# Fitting an antibody to a helix-turn-helix protein

The surface this antibody covers has two main parts: a helix bearing charged and polar side chains, and a hydrophobic stretch with exposed backbone that leads into another helix. It belongs to a helix-turn-helix transcriptional regulator from Synechococcales.

Target: MPSLLPSLVTSPTELVSTAERVSPAEQRVLEHLRQGLSNKAIAAVLVLSHRTVESHVSSLLAKTGCGNRSQLLLWALGER

Starting antibody Fv: VH: QVQLQESGAEVMKPGASVKISCKATGYTSTNYFTEWMKQRPGGGLEYIGEIFLSNGNSYYNEKFKGKATFTADTSSNTAYMQLSSLTSEDSAVYYCARAADGNRYWGQGTTLTVSS VL: DIELTQSPATLSVTPGDSVSLSCRASQSVSEDLHWYQQKSHEPPRLLIKYASERLSGIPSRFSGSGSGTDFTLSINSVETEDFGMYFCGQGTSDPATFGGGTKLEIK

Structure prediction before any mutation:
């Protein structure tokens, strides 16, 4: 049994897989995050609940490898 | 308040292309999405897609890829939708819309009639 | 795609009647279900967002309820200006989708 493990060979090198692409819903959030809006302001502008916006931000953090919202903002502005 | 003004009604022949405009007026920036919807006779609404005005990034419902193309002119705060290779199935009212300030504002609609 | 099924397709009523319109989603949309009103020859307008929150200026006879998959728009004591089409819509999942509508017409 290969608890070899891990799956490590897959996670970081699969950053561009279809499952990791930014979805259109996430891109809508990202366009406004790029403008410096808070999650509350994004929710108001897009007519989405705070919970939905937070879910999209969490998904974006996972997909981009960013550890927090500030890093995500820098990523969105091209500071990878 | 935000107002959206669409271009006027169009009568087109099959095979042609048409370009519908949506001009935003009022106090607004260009950092917003213009959304596009189709409403055929009988009332159903279909989402076509959207464009972020300031940078032109566009997102299409898969059903409309190849049919609809979005562009924008930030200097006039205007979004455009081009519909290509028109058929009678494209006869509908087309709306633009924008979410803002907890509301969704709709243009007045553009009626497209495709007939020979 | 998330399918929104509205029922009934048509409600024929007399002013003063109270009515309920149903919208059922094929999968959960949480509270992100919105109700639109469309009068003849007019664009839709947003009545209720997040299932139950009336927009400013919408009469209190309109109310919404539900979450997840089952949603209701209620109109208490229908007035003549209320006749028209009512759509539910969601944008939680791509693509955004709308219900087929309920026509509220005078009996």
């Amino acid at each position: 049994m290969p608890s070899l493990l891990p799956s490590l060979v897959t996670s970081p090198t699969e950053l561009v897989s279809t499952a990791e692409r930014v979805s259109p819903a996430e891109q809508r959030v990202l366009e406004h995050l790029r403008q410096g809006l808070s999650n509350k302001a994004i929710a108001a502008v897009l007519v989405l609940s705070h919970r939905t916006v937070e879910s999209h931000v969490s998904s974006l953090l996972a997909k981009t490898g960013c550890g927090n919202r500030s890093q995500l903002l820098l990523w969105a502005l091209g500071e990878r | 308040q935000v107002q959206l003004q669409e271009s006027g009604a169009e009568v087109m022949k099959p095979g042609a292309s048409v370009k519908i405009s949506c001009k935003a007026t009022g106090y607004t920036s260009t950092n917003y999405f213009t959304e596009w919807m189709k409403q055929r006779p009988g009332g159903g609404l279909e989402y076509i897609g959207e464009i972020f005005l300031s940078n032109g990034n566009s997102y299409y419902n898969e059903k409309f890829k190849g049919k609809a193309t979005f562009t924008a002119d930030t200097s006039s705060n205007t979004a455009y939708m081009q519909l290509s290779s028109l058929t009678s199935e494209d006869s509908a009212v087309y709306y633009c819309a924008r979410a803002a300030d907890g509301n969704r504002y709709w243009g007045q609609g553009t009626t497209l009639t495709v007939s020979s | 795609d998330i399918e929104l099924t509205q029922s009934p397709a048509t409600l024929s009523v007399t002013p003063g009647d109270s009515v309920s319109l149903s919208c059922r989603a094929s999968q959960s949309v949480s509270e992100d279900l919105h109700w639109y009103q469309q009068k003849s020859h007019e664009p839709p307008r947003l009545l209720i967002k997040y299932a139950s929150e009336r927009l400013s200026g919408i009469p209190s006879r309109f109310s919404g309820s539900g979450s997840g998959t089952d949603f209701t728009l209620s109109i208490n004591s229908v007035e003549t200006e209320d006749f028209g089409m009512y759509f539910c819509g969601q944008g939680t999942s791509d693509p955004a989708t709308f219900g087929g509508g309920t026509k509220l017409e005078i009996k």

All structures, and the effect of every substitution, come from computer prediction rather than experiment. Numbering runs sequentially along each chain and follows no antibody scheme. Antibody residues are marked heavy or light, and unmarked residues belong to the target. Each mutant is built from and compared with the parent, the best design so far.

## The hydrophobic loop and the charged helix

The first mutant is light S30P/G91N. Light S30 grazes R51, while light G91 lies at the fringe of R28 and L48. Predicted affinity rises sharply, and this mutant becomes the parent. Light N91 hydrogen-bonds to the backbone of L46 and V47, and heavy F33 gains contact with L46. Light P30 has no consistent partner, so filling the space beside the glycine is the likelier cause, although neither substitution is tested alone.

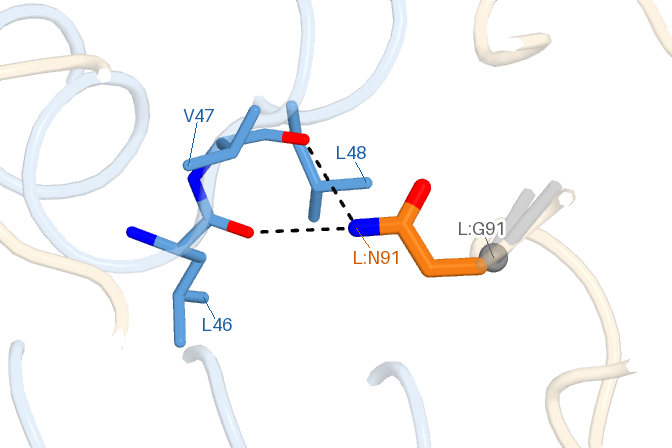
Light G91N beside target L46, V47 and L48, with the old side chain gray, the new one orange and target residues blue. Only one of the repeated predictions is pictured each time, with dashes for its possible hydrogen bonds; the text follows the consensus of the predictions, so the two can differ.

Heavy Y32E/F52Y alters two rings: heavy Y32 brushes H32, and heavy F52 rests against E31 and H32. The mutant ranks lower. Both new residues keep those contacts, but heavy F33 loses H32, suggesting a disturbed aromatic cluster.

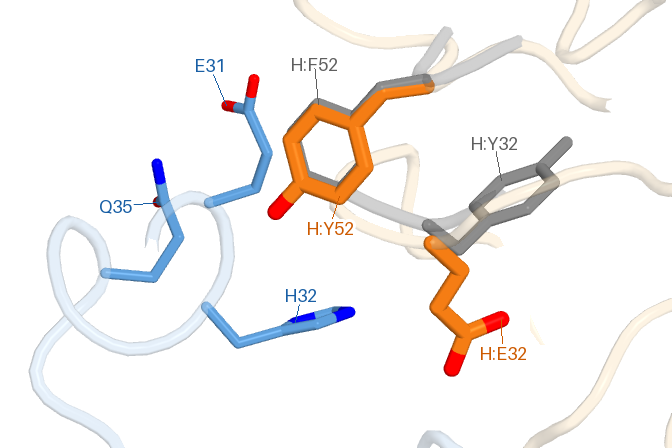
Heavy F52Y/Y32E near target E31, H32 and Q35, with the old binder overlaid on the new pose.

## Heavy CDR3 and the surrounding loops

In heavy F52Q/A99T/D101T with light K49Y, the same phenylalanine changes alongside heavy A99, which touches L46, heavy D101, whose backbone bonds to that of A44, and light K49, which lies against V47. Predicted affinity falls steeply. The antibody cannot be placed reliably, so no contact can be singled out as the cause.

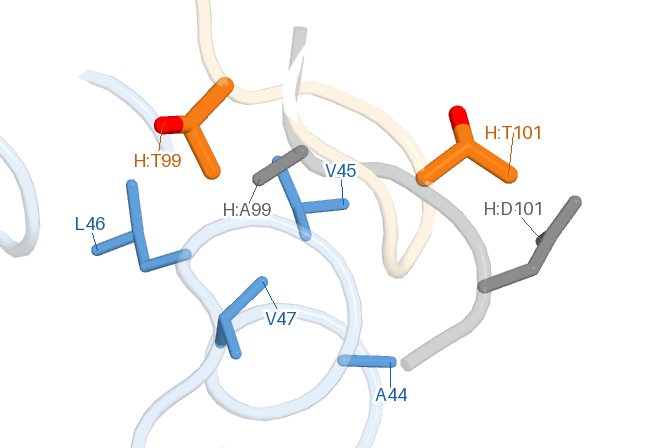
Heavy A99T/D101T beside target A44 through V47.

The next mutant combines heavy N55R/D101M/N103F with light H34M. Heavy N55 hydrogen-bonds to E31 and heavy D101 to A44, while heavy N103 and light H34 skim V47. It ranks far lower and has no dependable docked structure. The bulkier arginine and phenylalanine may crowd the interface.

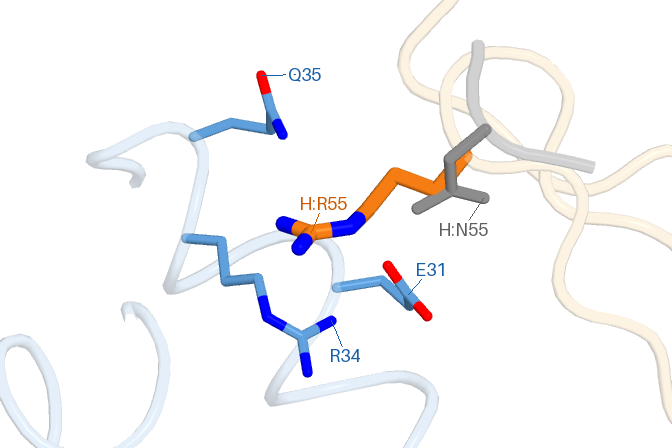
Heavy N55R, overlaid on the earlier pose, near target E31, R34 and Q35.

Heavy N31Y/A99S/A100W/D101M replaces an asparagine that hydrogen-bonds to Q35 and three CDR3 residues running along A44 to L46. Together these are predicted to diminish binding greatly. Heavy Y31 touches Q35 without the hydrogen bond, heavy M101 loses the backbone bond to A44, and heavy F33 leaves L46. Heavy S99 still meets L46, but heavy W100 only grazes V45. Added bulk apparently fails to repay the lost bonds.

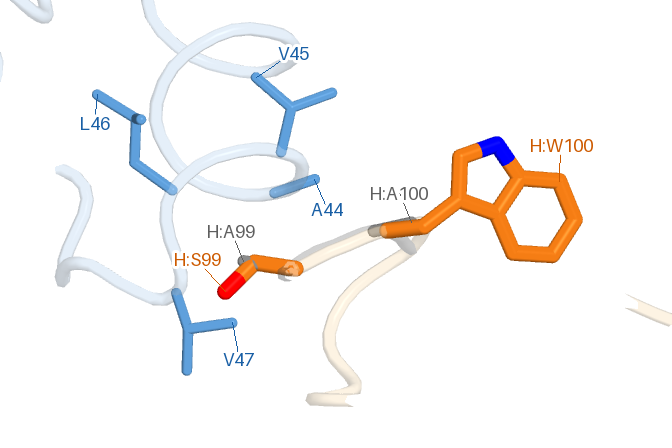
Heavy A99S/A100W alongside target A44 through V47.

Heavy F33I/N57D/Y59F comes with light D32E. Heavy F33 spans R28, E31, H32 and L46, heavy N57 bonds to E31, and heavy Y59 covers P24. Light D32 touches L48 and bonds to T52 and the S49 backbone. Predicted affinity drops sharply, leaving the binding geometry uncertain. A lost ring and a new carboxylate near E31 are both plausible costs.

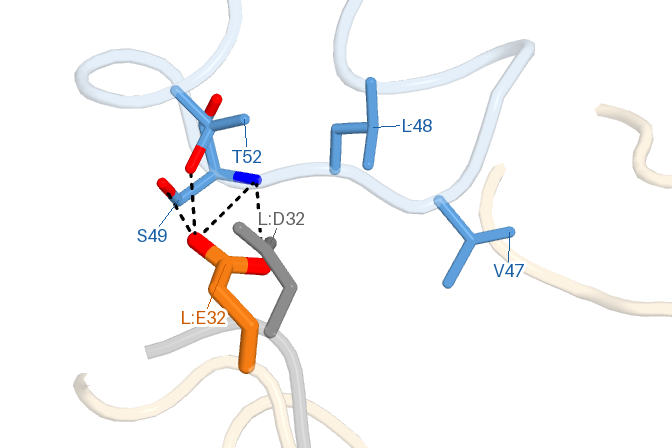
Light D32E with target V47, L48, S49 and T52.

Heavy Y32V/G102P with light K49E/N91K changes, respectively, a glancing contact with H32, a backbone bond to A44, a contact with V47 and the bonds to the L46 and V47 backbone. The combination ranks far lower, with no trustworthy model of the complex. Proline lacks an amide hydrogen and restricts the backbone, so it may distort heavy CDR3, and the altered charges may suit the hydrophobic loop poorly.

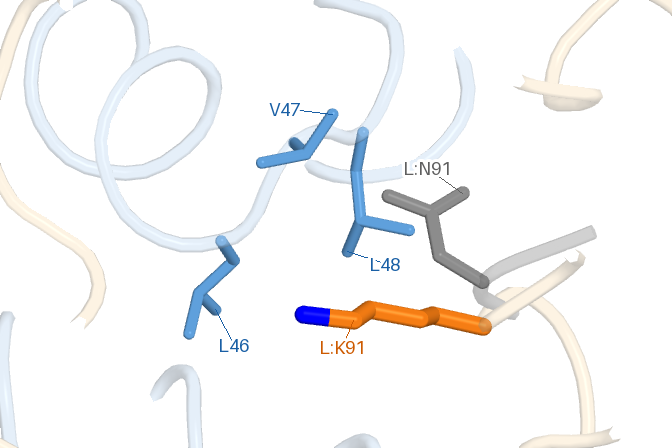
Light N91K next to target L46, V47 and L48.

Heavy A99R is paired with light E31D/N91V/T92I. In the parent, heavy A99 meets L46, light E31 bonds to S49 and forms a salt bridge with R51, light N91 holds the loop backbone, and light T92 skirts A25, T52 and H56. Predicted affinity falls. Heavy R99 lies along L46 and V47 and bonds to the L46 backbone, though it approaches the positive R28. Light I92 settles against T52, but light D31 loses the salt bridge and light V91 cannot make the asparagine's bonds. The losses seem to outweigh the gains.

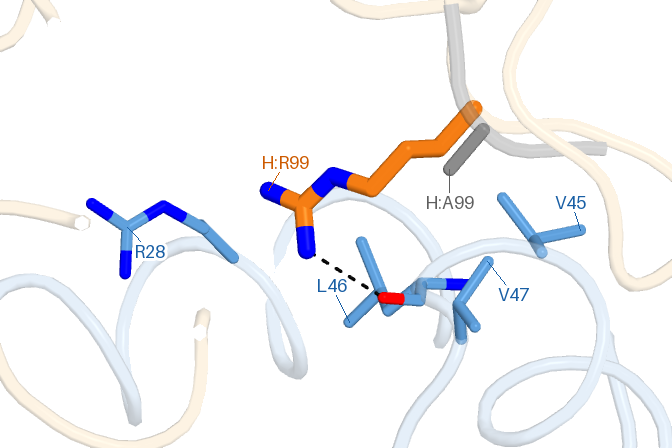
Heavy A99R among target R28, V45, L46 and V47.

## Both chains along L46 to T52

Light D32L/Y50F/N91V/D94W replaces four hydrogen-bonding residues. Light D32, Y50 and N91 engage the backbone from L46 to S49, while light D94 bonds to the A25 backbone and pairs with R28. A large loss of binding is predicted, and no clear docking emerges. Exposed backbone needs polar partners, which these hydrophobic replacements probably deny it.

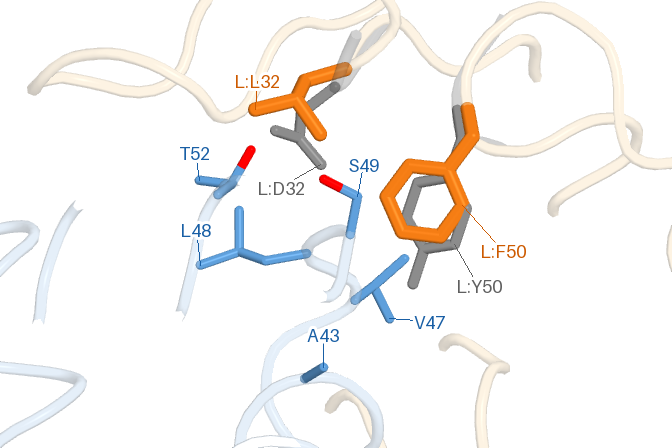
Light Y50F/D32L, overlaid on the earlier pose, near target V47, L48, S49 and T52.

Heavy F33M/G102S with light D32S/N91Y alters the ring on the charged helix, the glycine bonded to A44 and two partners of the loop backbone. This mutant ranks far below the parent. Its placement is unresolved, though serine may be too short to reach S49 and tyrosine too large for the asparagine's site.

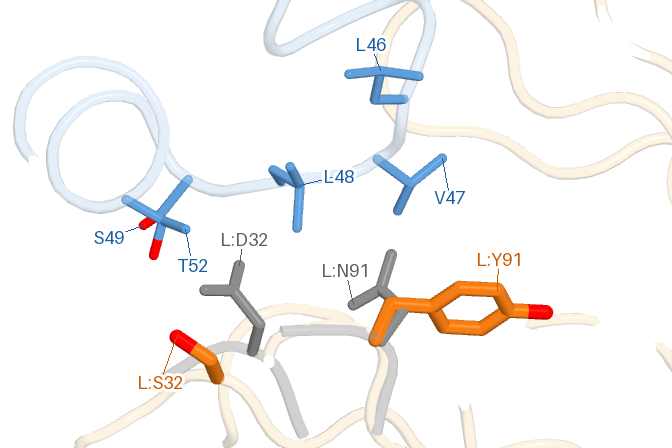
Light D32S/N91Y, overlaid on the earlier pose, beside target L46 through S49 and T52.

Heavy F33V/D101H/G102S/R104K changes that ring again, both backbone partners of A44, and an arginine at the edge of L46 and V47. Predicted affinity falls a long way. Heavy V33 merely brushes H32, the A44 bonds disappear, and heavy H101 and K104 find no lasting partner. New contacts from heavy Y32 to V45 and light D94 to A25 apparently cannot compensate.

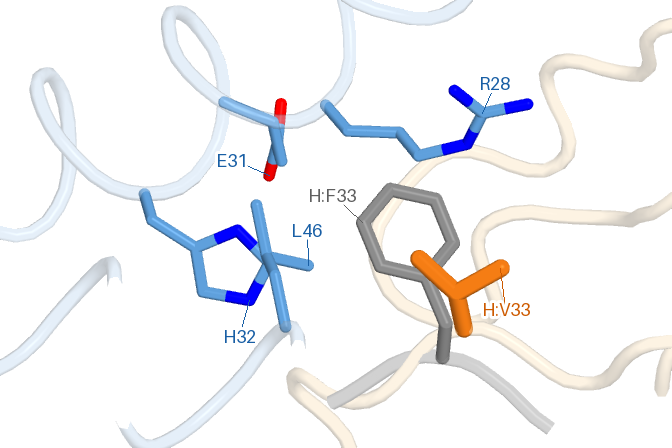
Heavy F33V with target R28, E31, H32 and L46.

Heavy N57K/A99R is combined with light Y50L/T92Q. Heavy N57 bonds to E31, heavy A99 touches L46, light Y50 covers V47 to S49 and bonds to the L48 backbone, and light T92 sits loosely by T52. The set is predicted to boost binding and becomes the parent. Heavy K57 forms a salt bridge with E31 despite nearby R34, and heavy R99 again engages L46 and V47. Light L50 retains L48 and S49, light Q92 bonds to T52, and light H34 closes on V47. The new charge pair plausibly helps. Heavy A99R also appears in a lower-ranked mutant, so its own contribution is unclear.

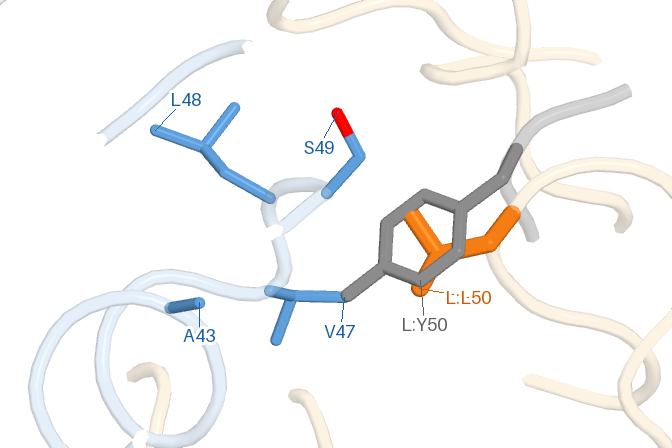
Light Y50L beside target A43, V47, L48 and S49.

## Light CDR1 and CDR3

Light D32L/L50Y/N91I/D94W restores the tyrosine beside L48 and S49 while replacing the side chains bonded to the backbone at S49, L46, V47 and A25. It ranks far lower, with no reliable bound arrangement. As before, removing several polar anchors together is the likely cost.

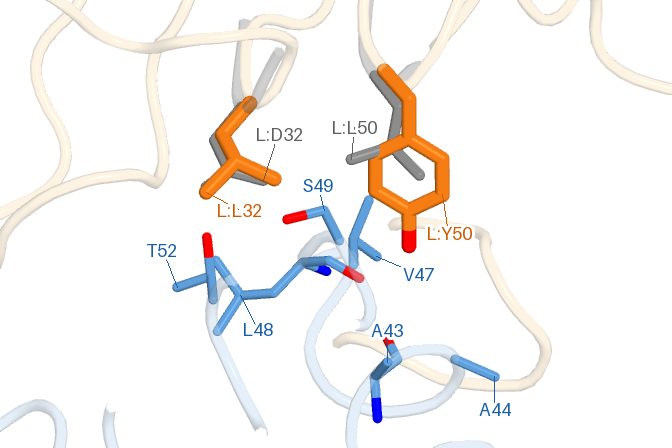
Light L50Y/D32L, overlaid on the earlier pose, near target V47, L48, S49 and T52.

In light P30G/N91V/Q92I/S93G, the outer two positions have no regular target contact, whereas light N91 bonds to the loop backbone and light Q92 to T52. Predicted affinity is essentially unchanged, and the parent stays. Light V91 makes only faint contacts, light I92 leans on T52, and heavy A100 gains a backbone bond to V45. The asparagine's bonds thus appear dispensable here, perhaps because other contacts offset them.

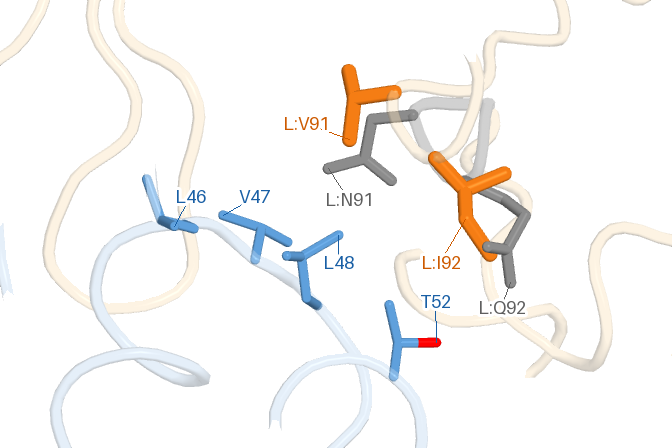
Light N91V/Q92I with target L46, V47, L48 and T52.

Heavy F52E with light E31D/D32P/D94N replaces the ring on E31, two acids at S49, and the acid linking A25 and R28. These changes are predicted to diminish binding severely. No firm structure is available, but repulsion from E31 and proline's inability to replace the aspartate's bonds are reasonable suspects.

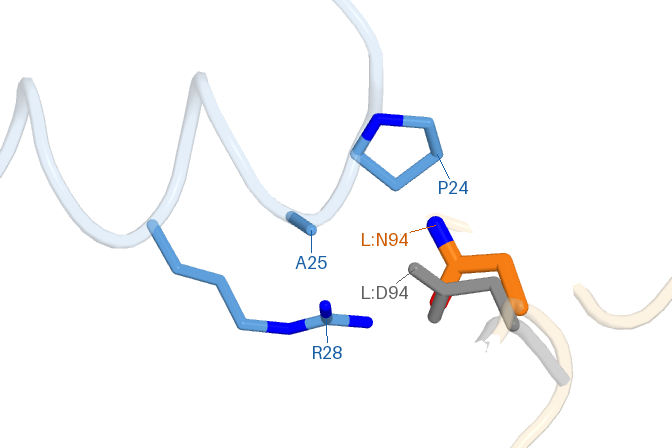
Light D94N, overlaid on the earlier pose, near target P24, A25 and R28.

Heavy Y32S/F33Y/F52L with light D32E changes the rings facing H32, R28 and E31, plus the aspartate bonded to S49 and T52. The mutant ranks lower. Light E32 preserves those bonds and heavy L52 still meets E31, but heavy Y33 keeps only R28, and light H34 and N91 lose their bonds to V47. The longer acid or the reshaped aromatic cluster may shift the antibody along the loop.

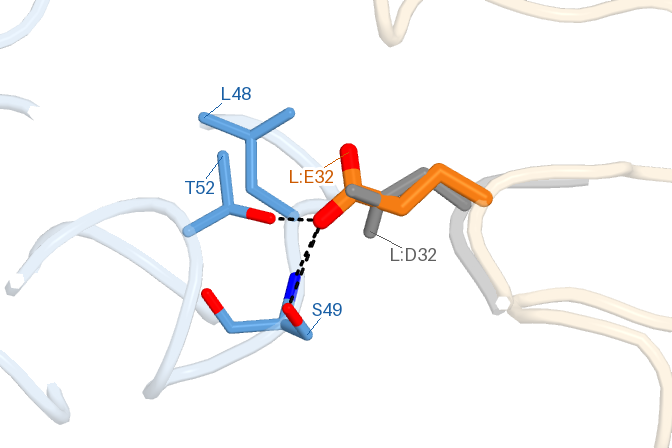
Light D32E beside target L48, S49 and T52.

## Around P24 and R28

Heavy Y59S/A100D accompanies light P30G/P95E. Heavy Y59 rests on P24, heavy A100 grazes V45, and neither proline contacts the target consistently. Predicted affinity rises, and all four substitutions pass into the parent. Heavy S59 keeps P24, and heavy D100 bonds backbone to backbone with V45. Light E95 only brushes R28, which loses its salt bridge to light D94 but gains hydrogen bonds from heavy Y47 and the light S93 backbone. Light D94 also reaches S23, while light Q92 releases T52. Removing a proline may let light CDR3 rearrange, although no mutant isolates that effect.

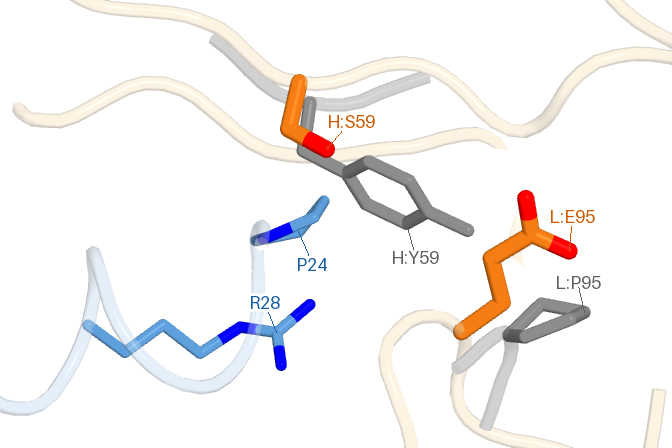
Heavy Y59S and light P95E near target P24 and R28.

Heavy N31T/F33E/E50K is joined by light Q92V. Heavy N31 bonds to Q35, heavy F33 covers R28 and E31, heavy E50 forms a salt bridge with R28, and light Q92 lies loosely near T52. The mutant ranks far lower. Heavy E33 takes up a salt bridge with R28, but heavy K50, though bonded to the P24 backbone, puts positive charge beside that arginine. Heavy T31 loses the Q35 bond, and light V92 touches T52. Repulsion and the missing ring probably outweigh the new contacts.

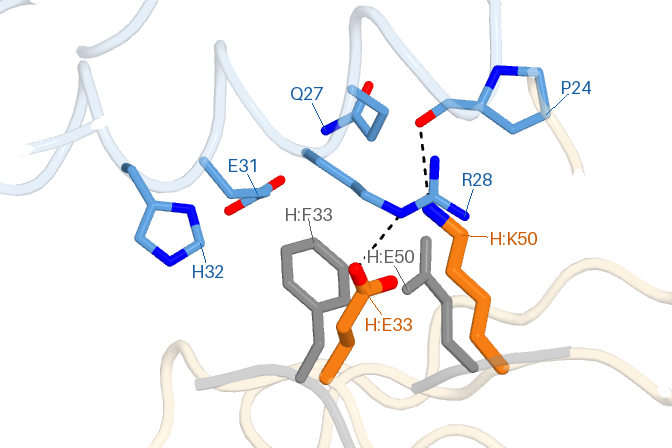
Heavy F33E/E50K among target P24, Q27, R28, E31 and H32.

## The whole interface

The best design carries heavy N57K/Y59S/A99R/A100D and light S30G/Y50L/G91N/T92Q/P95E. It ranks far above the starting antibody, and its interface is modelled with confidence.

Final design: VH: QVQLQESGAEVMKPGASVKISCKATGYTSTNYFTEWMKQRPGGGLEYIGEIFLSNGKSSYNEKFKGKATFTADTSSNTAYMQLSSLTSEDSAVYYCARRDDGNRYWGQGTTLTVSS VL: DIELTQSPATLSVTPGDSVSLSCRASQSVGEDLHWYQQKSHEPPRLLIKLASERLSGIPSRFSGSGSGTDFTLSINSVETEDFGMYFCGQNQSDEATFGGGTKLEIK

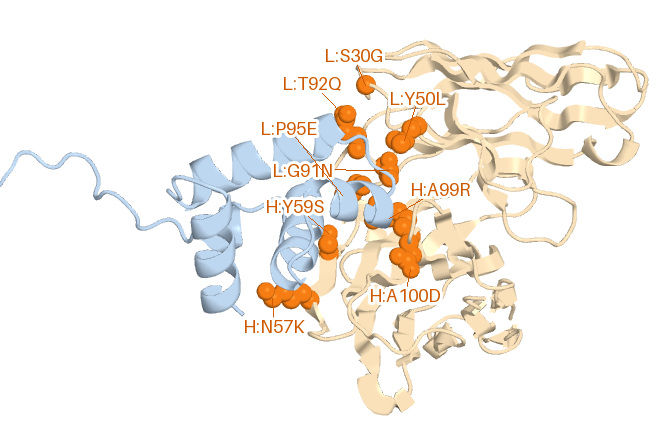
The final complex, with the target pale blue, the binder pale orange and side chains that differ from the start as orange spheres.

Because the substitutions come in groups, preferences at single positions remain inferences. On the charged helix, the predictions favor phenylalanines at heavy 33 and 52, an acid at heavy 50 for R28, and asparagine at heavy 55 with lysine at heavy 57 for E31. Heavy N31 serves Q35, and light D94 bonds to the start of the helix.

Along the hydrophobic stretch, they favor packing combined with hydrogen bonds to the target backbone. Heavy D100 and G102 contribute their own backbone, heavy R99 and light H34 supply both kinds of contact, light L50 supplies packing, and aspartate at light 32 holds S49 and T52. Light 91 suits a modest side chain such as asparagine, with valine tolerated in one setting. The predictions disfavor replacing the ring at heavy 33, placing positive charge at heavy 50 or acids opposite E31, losing the glycine at heavy 102, and exchanging several polar backbone partners for hydrophobic residues at once.